# A minibinder for the helical face of a bacterial DUF86 protein

A methionine lies among leucine, isoleucine and alanine side chains on one face of the target, a bacterial DUF86 domain-containing protein. Charged and polar residues border this nonpolar patch, and a 93-residue helical minibinder is modelled against it. All structures and binding effects described here are computed predictions, and none is an experimental result.

Target sequence: MNSGDLQRIMHILTYCRDIESFIKRFGMDYQAFIMDRAYFNAVSMCILQIGELANGLSVEFREETKEQMQWDLIRGMRNWLAHAYTEMDENVIWETATNSIPVLLHFCKKVIAQVTNDKGL

Starting binder sequence: MTKDQANAFRLVFVVMDLKDLAKLFKKHGVDAEKHLDKMAEVREIFQGDEPFEKYAAYAAEHPEIQAMQEAFLEHEDELFDAGVAALDRKLNQ

The two are predicted to dock like this:
Amino acid sequence: MNSGDLQRIMHILTYCRDIESFIKRFGMDYQAFIMDRAYFNAVSMCILQIGELANGLSVEFREETKEQMQWDLIRGMRNWLAHAYTEMDENVIWETATNSIPVLLHFCKKVIAQVTNDKGL
Amino acid sequence: MTKDQANAFRLVFVVMDLKDLAKLFKKHGVDAEKHLDKMAEVREIFQGDEPFEKYAAYAAEHPEIQAMQEAFLEHEDELFDAGVAALDRKLNQ
């Protein structure tokens, strides 16, 4: 795992934390999500950025971690999000934010903590 | 501590300015600023061989370090994120 991959994982974690914070602030409630454009847009922007960052991860890193993370799905988030946002498909974005992002958040924490141990930092 | 938690705890001691880390512990009721010397020894242990075995032995004799560990586990997301921010700054220098 190179330093560019590590920095991208740290930035992905930050966006995952932002989504977590927005859910806490606005509520874990789908009706609130679809009724509040600020809530919808804030979460959607974070998911877009996560997809962009995942596209920048090295092939080596994605191959080493493929048993733990379905990177093809995460990397595709930018393209399908642009479509989902344009179509105002709140359900797809909500499912991603509430089901997929917590898994990704946990994975990012594990990787970051492990690299400092493995690299002797 | 689980293995993942231990790795996270090590990260903050290795990467952060120890005075900054002590301020975070003080925010959560642990007066770590009085024990910067012991925090520095924990850092050295974590940077050496057999870090978690040696840390466990050191912590067993140092209640102030045990208190920091308890505060870390109770406020793990906040302290870990501070460690990540410190790591990010190092990588951009």

The starting binder meets the target mainly through helices 1 and 5. Helix 1 runs along the target's C-terminal stretch, from Lys110 to Leu121. Helix 5 covers target Met10 and Ile112, forms salt bridges with target Arg17 and Lys109, and ends beside target Leu6 and Gln7. Each step makes one mutation in the current lead, meaning the best binder so far, and is compared with that lead.

## Helix 4, at the margin of the interface

Step 1, p.Ala60Glu, leaves predicted binding about the same, and the starting design remains the current lead. Neither alanine nor glutamate makes a lasting contact with the target from this helix 4 position, so the added charge has no evident partner.

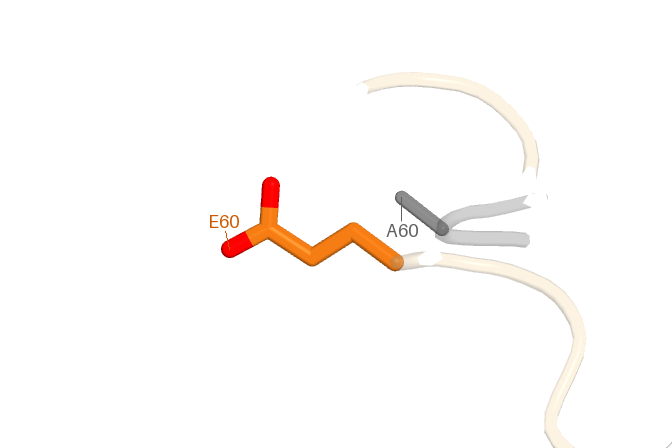
Close-up of p.Ala60Glu, with the old side chain in gray and the new one in orange; target residues, blue in these views, are too distant to appear here. Here and below, any dashes link polar atoms that lie close in one sampled model; the discussion ignores those that don't recur across predictions.

Step 2, p.Phe52Gln, is predicted to stabilize the complex and becomes the current lead. The phenylalanine only grazes target Asn117, and the glutamine has no persistent target contact. Elsewhere, binder Val14 gains contact with target Thr116. Removing the ring may let helix 1 settle differently, but the contacts at position 52 do not explain the gain.

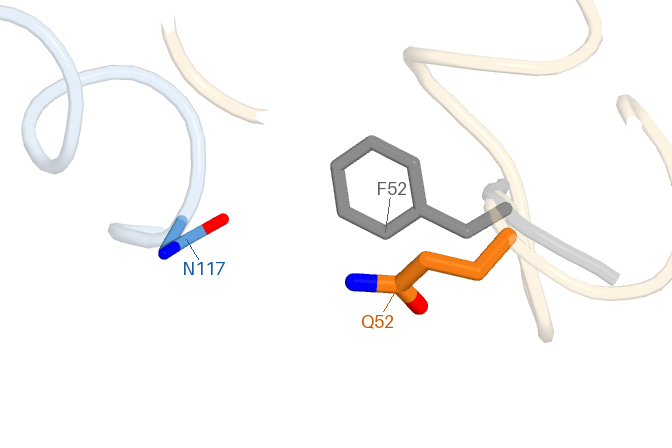
The p.Phe52Gln mutation beside target Asn117.

## Helix 5, across target Met10 and Arg17

Step 3, p.Val84Leu, scores far below the current lead and is dropped. Binder Val84 rests against target Met10 and Ile112, in the middle of the nonpolar patch. With leucine, the binder cannot be placed reliably, so its new contacts are unknown. Leucine is also hydrophobic but reaches farther and branches differently, which suggests that this spot is sensitive to shape.

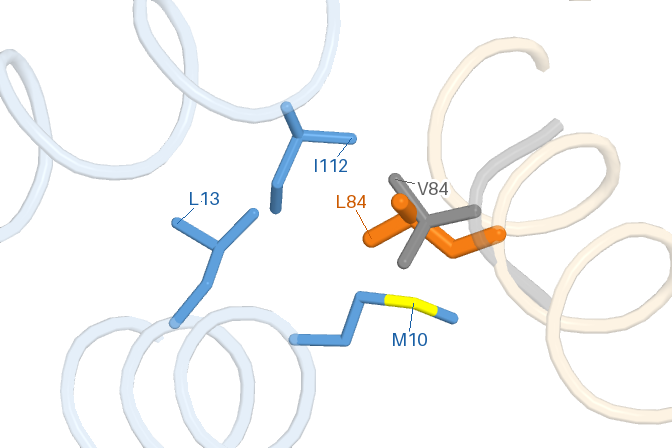
The p.Val84Leu mutation with target Met10, Leu13 and Ile112.

In step 4, p.Asp77Tyr, predicted binding is much weaker, and aspartate stays. Binder Asp77 lies against target Arg17 and forms salt bridges with it and with target Lys109, despite the nearby negative charge of target Glu20. The tyrosine variant yields no trustworthy arrangement of the complex. A bulky neutral ring is probably a poor substitute for a compact carboxylate between basic side chains.

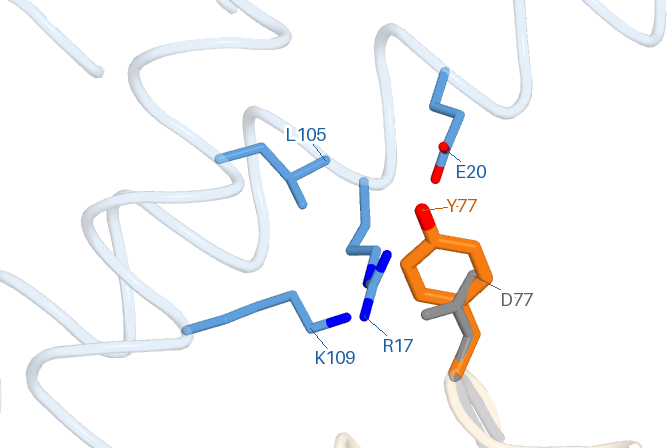
The p.Asp77Tyr variant overlaid on the earlier design's pose, with target Arg17, Glu20, Leu105 and Lys109.

Step 5, p.Asp88Phe, is predicted to impair binding and is not kept. The aspartate touches target Met10, while the phenylalanine reaches target His11 as well. However, binder Val84 loses contact with target Ile112, and binder Asn92 loses its hydrogen bond to target Gln7. The ring may gain its local contact by disturbing how the rest of helix 5 sits.

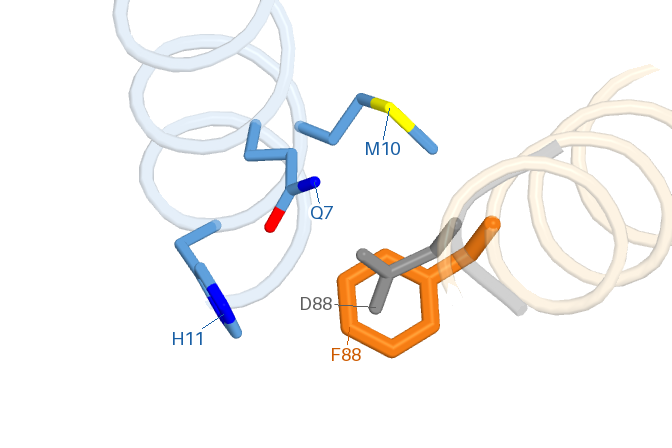
The p.Asp88Phe mutation near target Gln7, Met10 and His11.

Step 6, p.Asp81Trp, is predicted to destabilize the complex, so the current lead stands. Binder Asp81 forms a salt bridge with target Arg17. Tryptophan lies against target Leu13 and Arg17 but cannot supply that charge. Binder Asp77 also loses its contact and salt bridge with the arginine, and binder Val84 parts from target Met10. The extra nonpolar surface apparently fails to repay these losses.

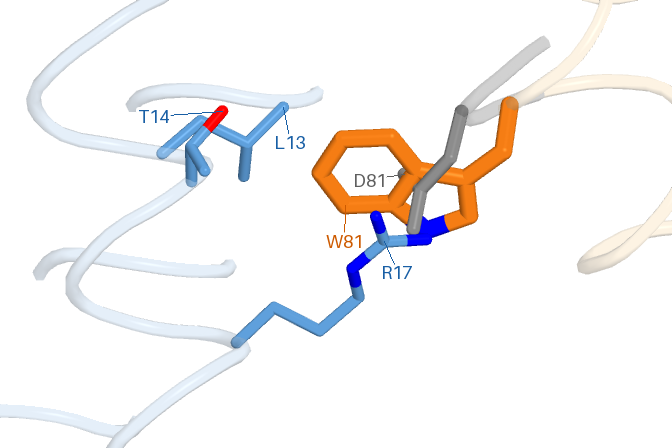
The p.Asp81Trp mutation with target Leu13, Thr14 and Arg17.

## Helix 1 and an outlying loop

With step 7, p.Arg10Leu, predicted binding is far weaker, and arginine is retained. In the current lead, binder Arg10 leans on target Thr116 from helix 1 and hydrogen-bonds to target Asn117. Leucine keeps the threonine contact, but its side chain cannot form the hydrogen bond. Binder Val14 also loses touch with target Thr116. This points to a role for arginine's polar tip beyond simple packing.

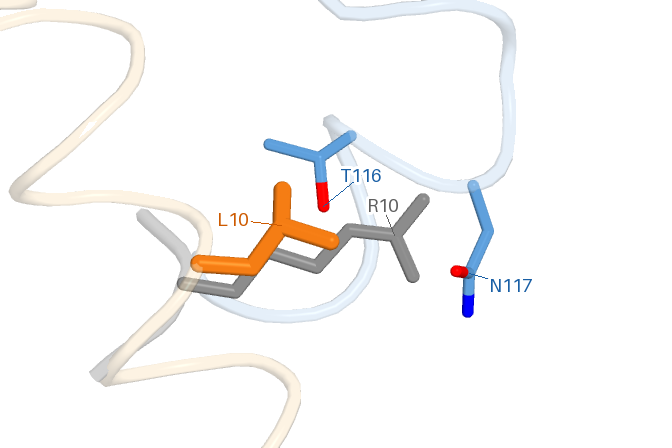
The p.Arg10Leu mutation facing target Thr116 and Asn117.

Step 8, p.Leu11Phe, scores above the current lead and replaces it. Where leucine meets target Thr116, phenylalanine extends to target Ile112 and Ala113, although binder Arg10 gives up its own contact with the threonine. The broader ring probably helps by connecting helix 1 to the nonpolar patch that helix 5 already occupies.

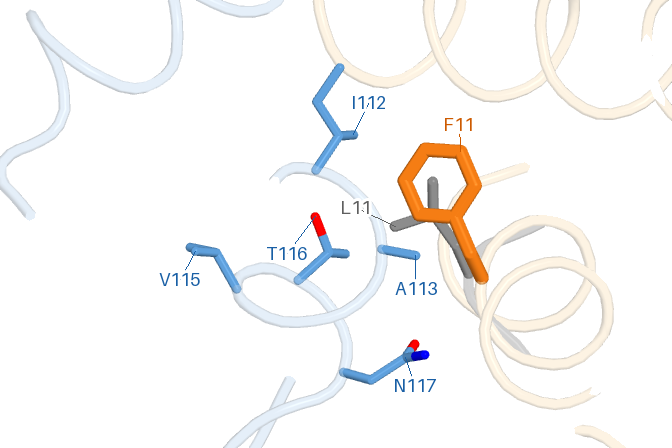
The p.Leu11Phe mutation among target Ile112, Ala113, Val115, Thr116 and Asn117.

Step 9, p.His62Asn, scores about level with the current lead and is not carried forward. This binder loop position has no sustained target contact with either side chain. Binder Leu91 loses its contact with target Gln7, at no evident cost.

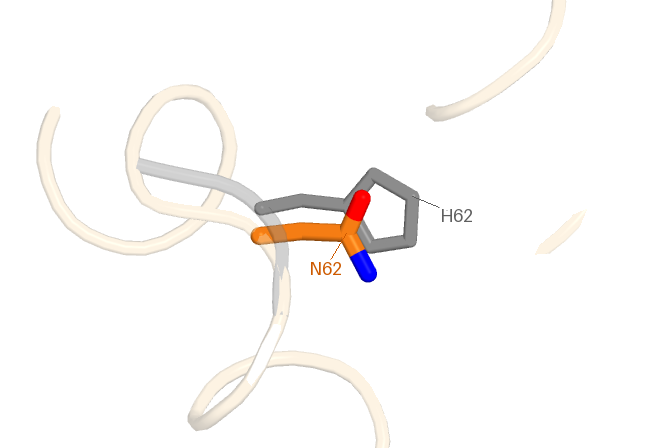
The p.His62Asn mutation, with no target residue near enough to be drawn.

Step 10, p.Ala8Asn, makes no clear difference to predicted binding, and alanine stays. From helix 1, the alanine just brushes target Ala113, and the asparagine is similarly marginal against target Lys109 and Ala113. There seems to be room for the amide, but it finds no steady hydrogen-bond partner on the target.

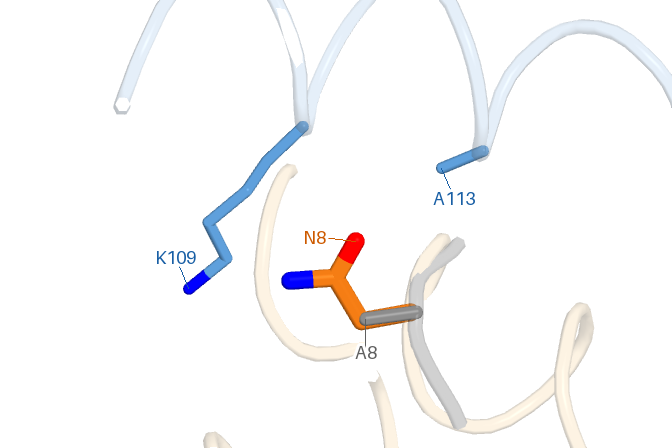
The p.Ala8Asn mutation near target Lys109 and Ala113.

Step 11, p.Val14Thr, is predicted to improve binding and gives the new current lead. Valine sits against target Leu121, whereas threonine, similar in shape but bearing a hydroxyl, only skims target Asn117, Gly120 and Leu121. Binder Lys90 gains a hydrogen bond to the backbone of target Leu121, while binder Phe80 loses target Ala113 and binder Leu91 loses target Gln7. A more polar residue may suit this part of helix 1 beside the target's tail, though these mixed changes leave the cause unclear.

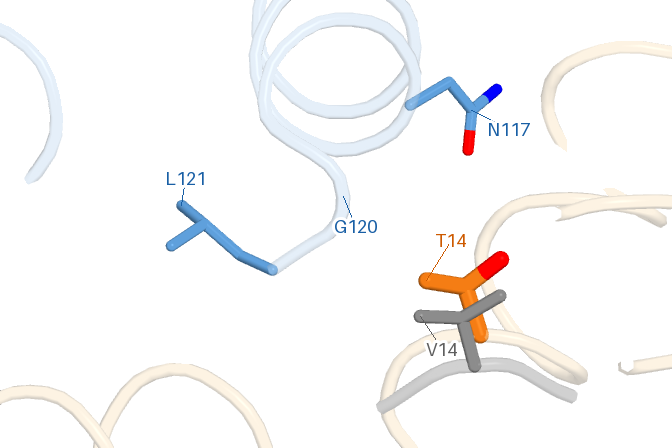
The p.Val14Thr mutation beside target Asn117, Gly120 and Leu121.

## The shared face of helices 1 and 5

After step 12, p.Asp88Ala, predicted binding is essentially unchanged, and the current lead keeps aspartate. Contact with target Met10 becomes faint, and binder Asn7 picks up a hydrogen bond to target Gln114. Together with the phenylalanine result, this suggests that position 88 on helix 5 tolerates losing its carboxylate more readily than gaining a large ring.

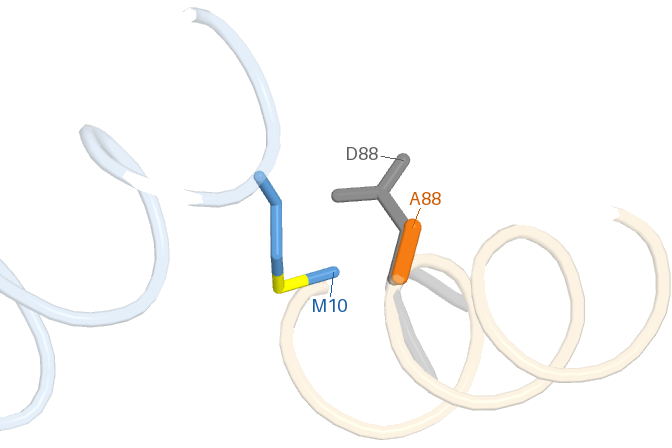
The p.Asp88Ala mutation next to target Met10.

Step 13, p.Asn7Ile, scores below the current lead and is set aside. Binder Asn7 on helix 1 has a backbone hydrogen bond with target Asn117, which gives way to isoleucine contacts with target Ala113 and Gln114. Binder Arg10 exchanges its packing on target Asn117 and its bond to that residue's backbone for a different hydrogen bond to the same asparagine. Binder Lys90 loses its bond to target Leu121. Binder Phe11 and Thr14 gain contacts with target Val115 and Thr116, respectively, but the added packing apparently does not offset the rearranged hydrogen bonds.

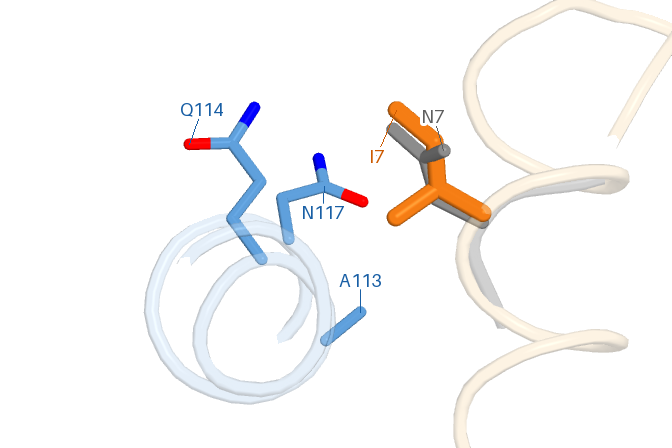
The p.Asn7Ile mutation with target Ala113, Gln114 and Asn117.

Step 14, p.Phe80Met, is predicted to destabilize the complex severely, and phenylalanine remains. From helix 5, the ring spans target Leu13, Lys109 and Ile112, of which methionine keeps only the lysine. Binder Val84 gains target Leu13, but binder Asp4 loses its hydrogen bond to target His106, binder Glu76 its salt bridge with target Lys109, and binder Asp77 its packing against target Arg17. The rigid ring likely fills the patch and steadies the surrounding polar contacts in a way that a flexible chain cannot.

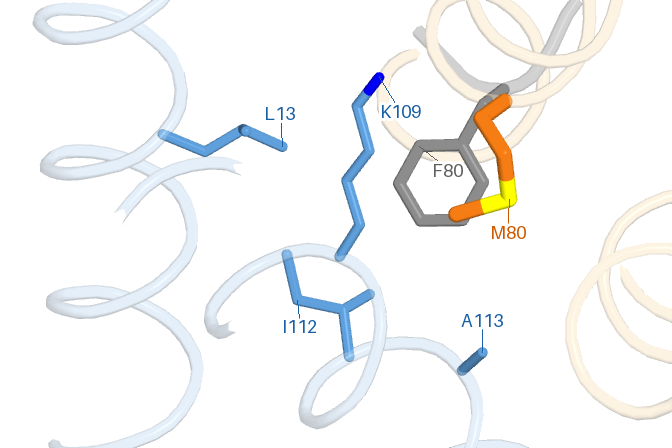
The p.Phe80Met mutation among target Leu13, Lys109, Ile112 and Ala113.

Step 15, p.Arg10Glu, scores far below the current lead and is discarded. Arginine lies along target Asn117 and hydrogen-bonds to its backbone, while the shorter glutamate hardly reaches target Thr116 or Asn117. Binder Asn7 trades its backbone hydrogen bond with target Asn117 for another bond to that residue. Binder Phe11 shifts from target Thr116 to Val115, binder Thr14 gains target Thr116, and binder Lys90 loses its bond to target Leu121. Both replacements at position 10 are consistent with a need for a long hydrogen-bond donor.

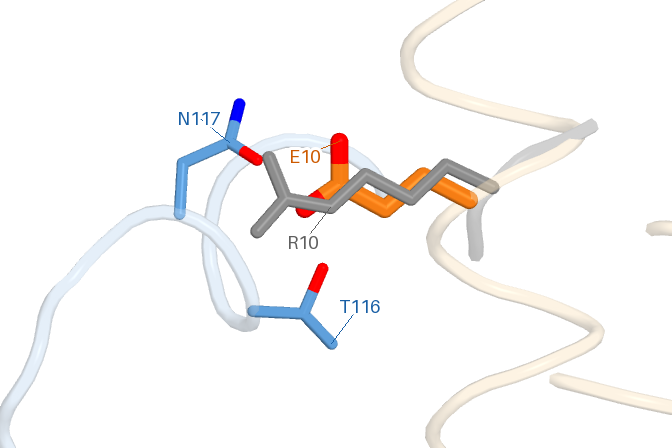
The p.Arg10Glu mutation facing target Thr116 and Asn117.

Step 16, p.Asp4Arg, is predicted to impair binding greatly and is not adopted. Near the start of helix 1, the aspartate hydrogen-bonds to target His106 and nestles against it and target Lys110. Arginine loses these contacts and brings a positive charge close to target Lys109, although binder Phe80 regains target Ala113. Lost contacts and repulsion from this lysine-rich edge are plausible causes.

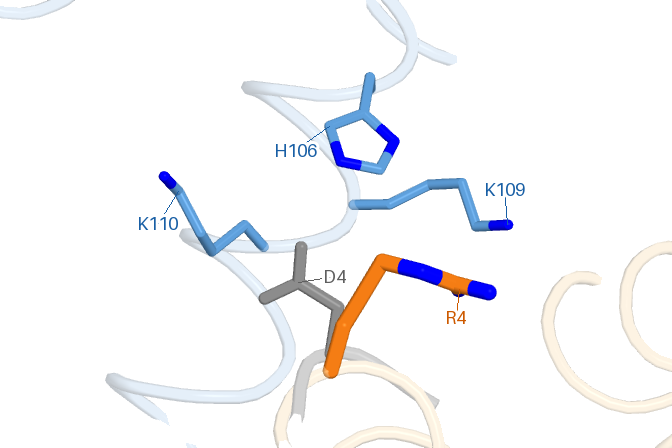
The p.Asp4Arg mutation with target His106, Lys109 and Lys110.

## Helix 5 beside target Leu121

Step 17, p.Lys90Leu, scores on a par with the current lead, which keeps lysine. The lysine's hydrogen bond to the backbone of target Leu121 disappears, and the new leucine finds no regular target contact. Meanwhile, binder Thr14 comes to rest against target Leu121. Either that contact compensates, or the hydrogen bond to the target's terminal residue contributes little.

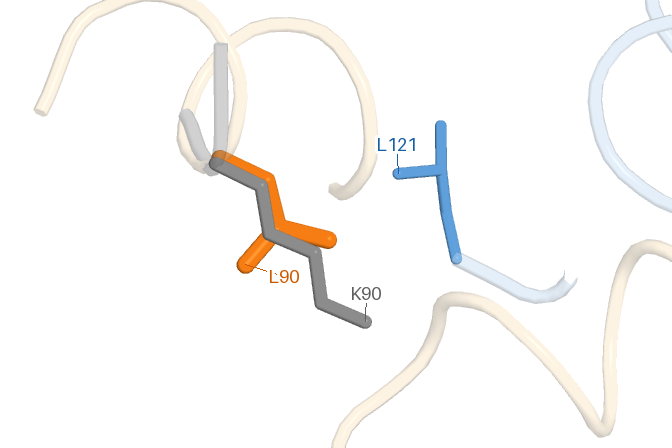
The p.Lys90Leu mutation near target Leu121.

In step 18, p.Leu87Ala, predicted binding is stronger, and the variant becomes the current lead. Leucine contacts target Met10, yet the smaller alanine meets both target Met10 and Leu121. Binder Glu76 gains packing against target Lys109, binder Phe80 recovers target Ala113, and binder Asp88 swaps its contact with target Met10 for a hydrogen bond to target Gln7. The hydrogen bonds from binder Asp4 to target His106 and from binder Lys90 to target Leu121 are lost. Trimming the side chain may let helix 5 sit more closely and leave room for the target's terminal leucine.

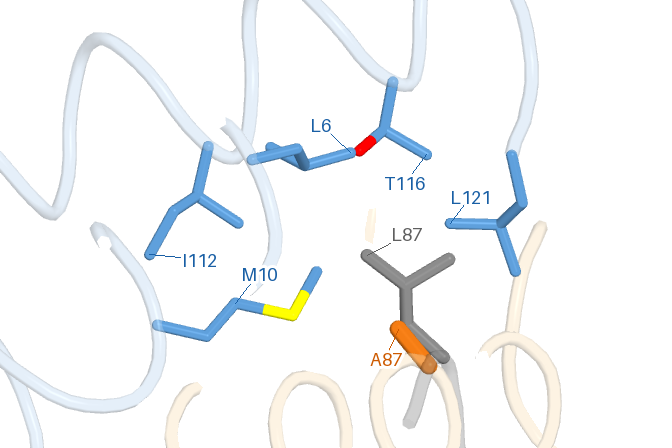
The p.Leu87Ala mutation among target Leu6, Met10, Ile112, Thr116 and Leu121.

## The interface as a whole

The best design overall carries p.Leu11Phe, p.Val14Thr, p.Phe52Gln and p.Leu87Ala. It scores far above the starting binder, and its interface is predicted with confidence.

Final binder sequence: MTKDQANAFRFVFTVMDLKDLAKLFKKHGVDAEKHLDKMAEVREIFQGDEPQEKYAAYAAEHPEIQAMQEAFLEHEDELFDAGVAAADRKLNQ

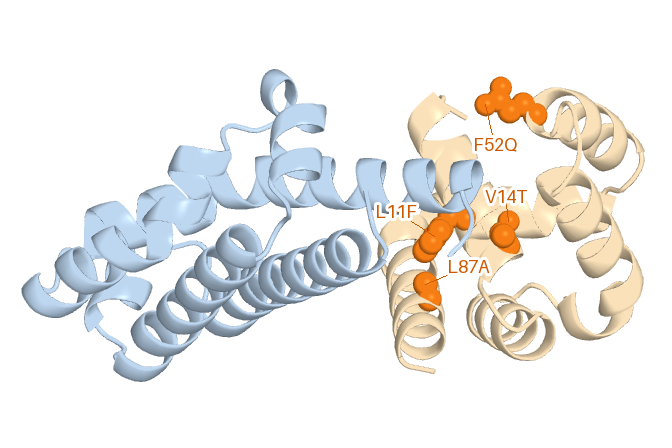
The whole final complex, with the target in pale blue, the binder in pale orange and the side chains that differ from the start as orange spheres.

The predictions favor a closely fitted nonpolar center over target Met10, Leu13, Ile112 and Ala113. On the binder, this means phenylalanine at positions 11 and 80, a compact valine at 84 and a small alanine at 87. Binder Leu91, which is not varied, extends the surface toward target Leu6 and Leu121.

Around that center, the predictions favor acidic binder residues opposite the target's basic ones: Asp77 and Asp81 at target Arg17, Asp77 and the untested Glu76 at target Lys109, and Asp4 near target Lys110. Target Asn117 is best served by the hydrogen-bonding binder residues Asn7 and Arg10. Polar Thr14 and Gln52 are preferred at the binder's margin for less certain reasons, while the mutations tried at binder positions 8, 60, 62 and 90 make little difference.

The changes to avoid in the binder, as modelled, are large aromatics in place of the aspartates at 77, 81 and 88, a positive charge at 4, and side chains that cannot donate a hydrogen bond at 7 or 10. In the center, even conservative swaps such as methionine at 80 or leucine at 84 carry a large predicted cost, so each nonpolar side chain should match the shape of the space it fills.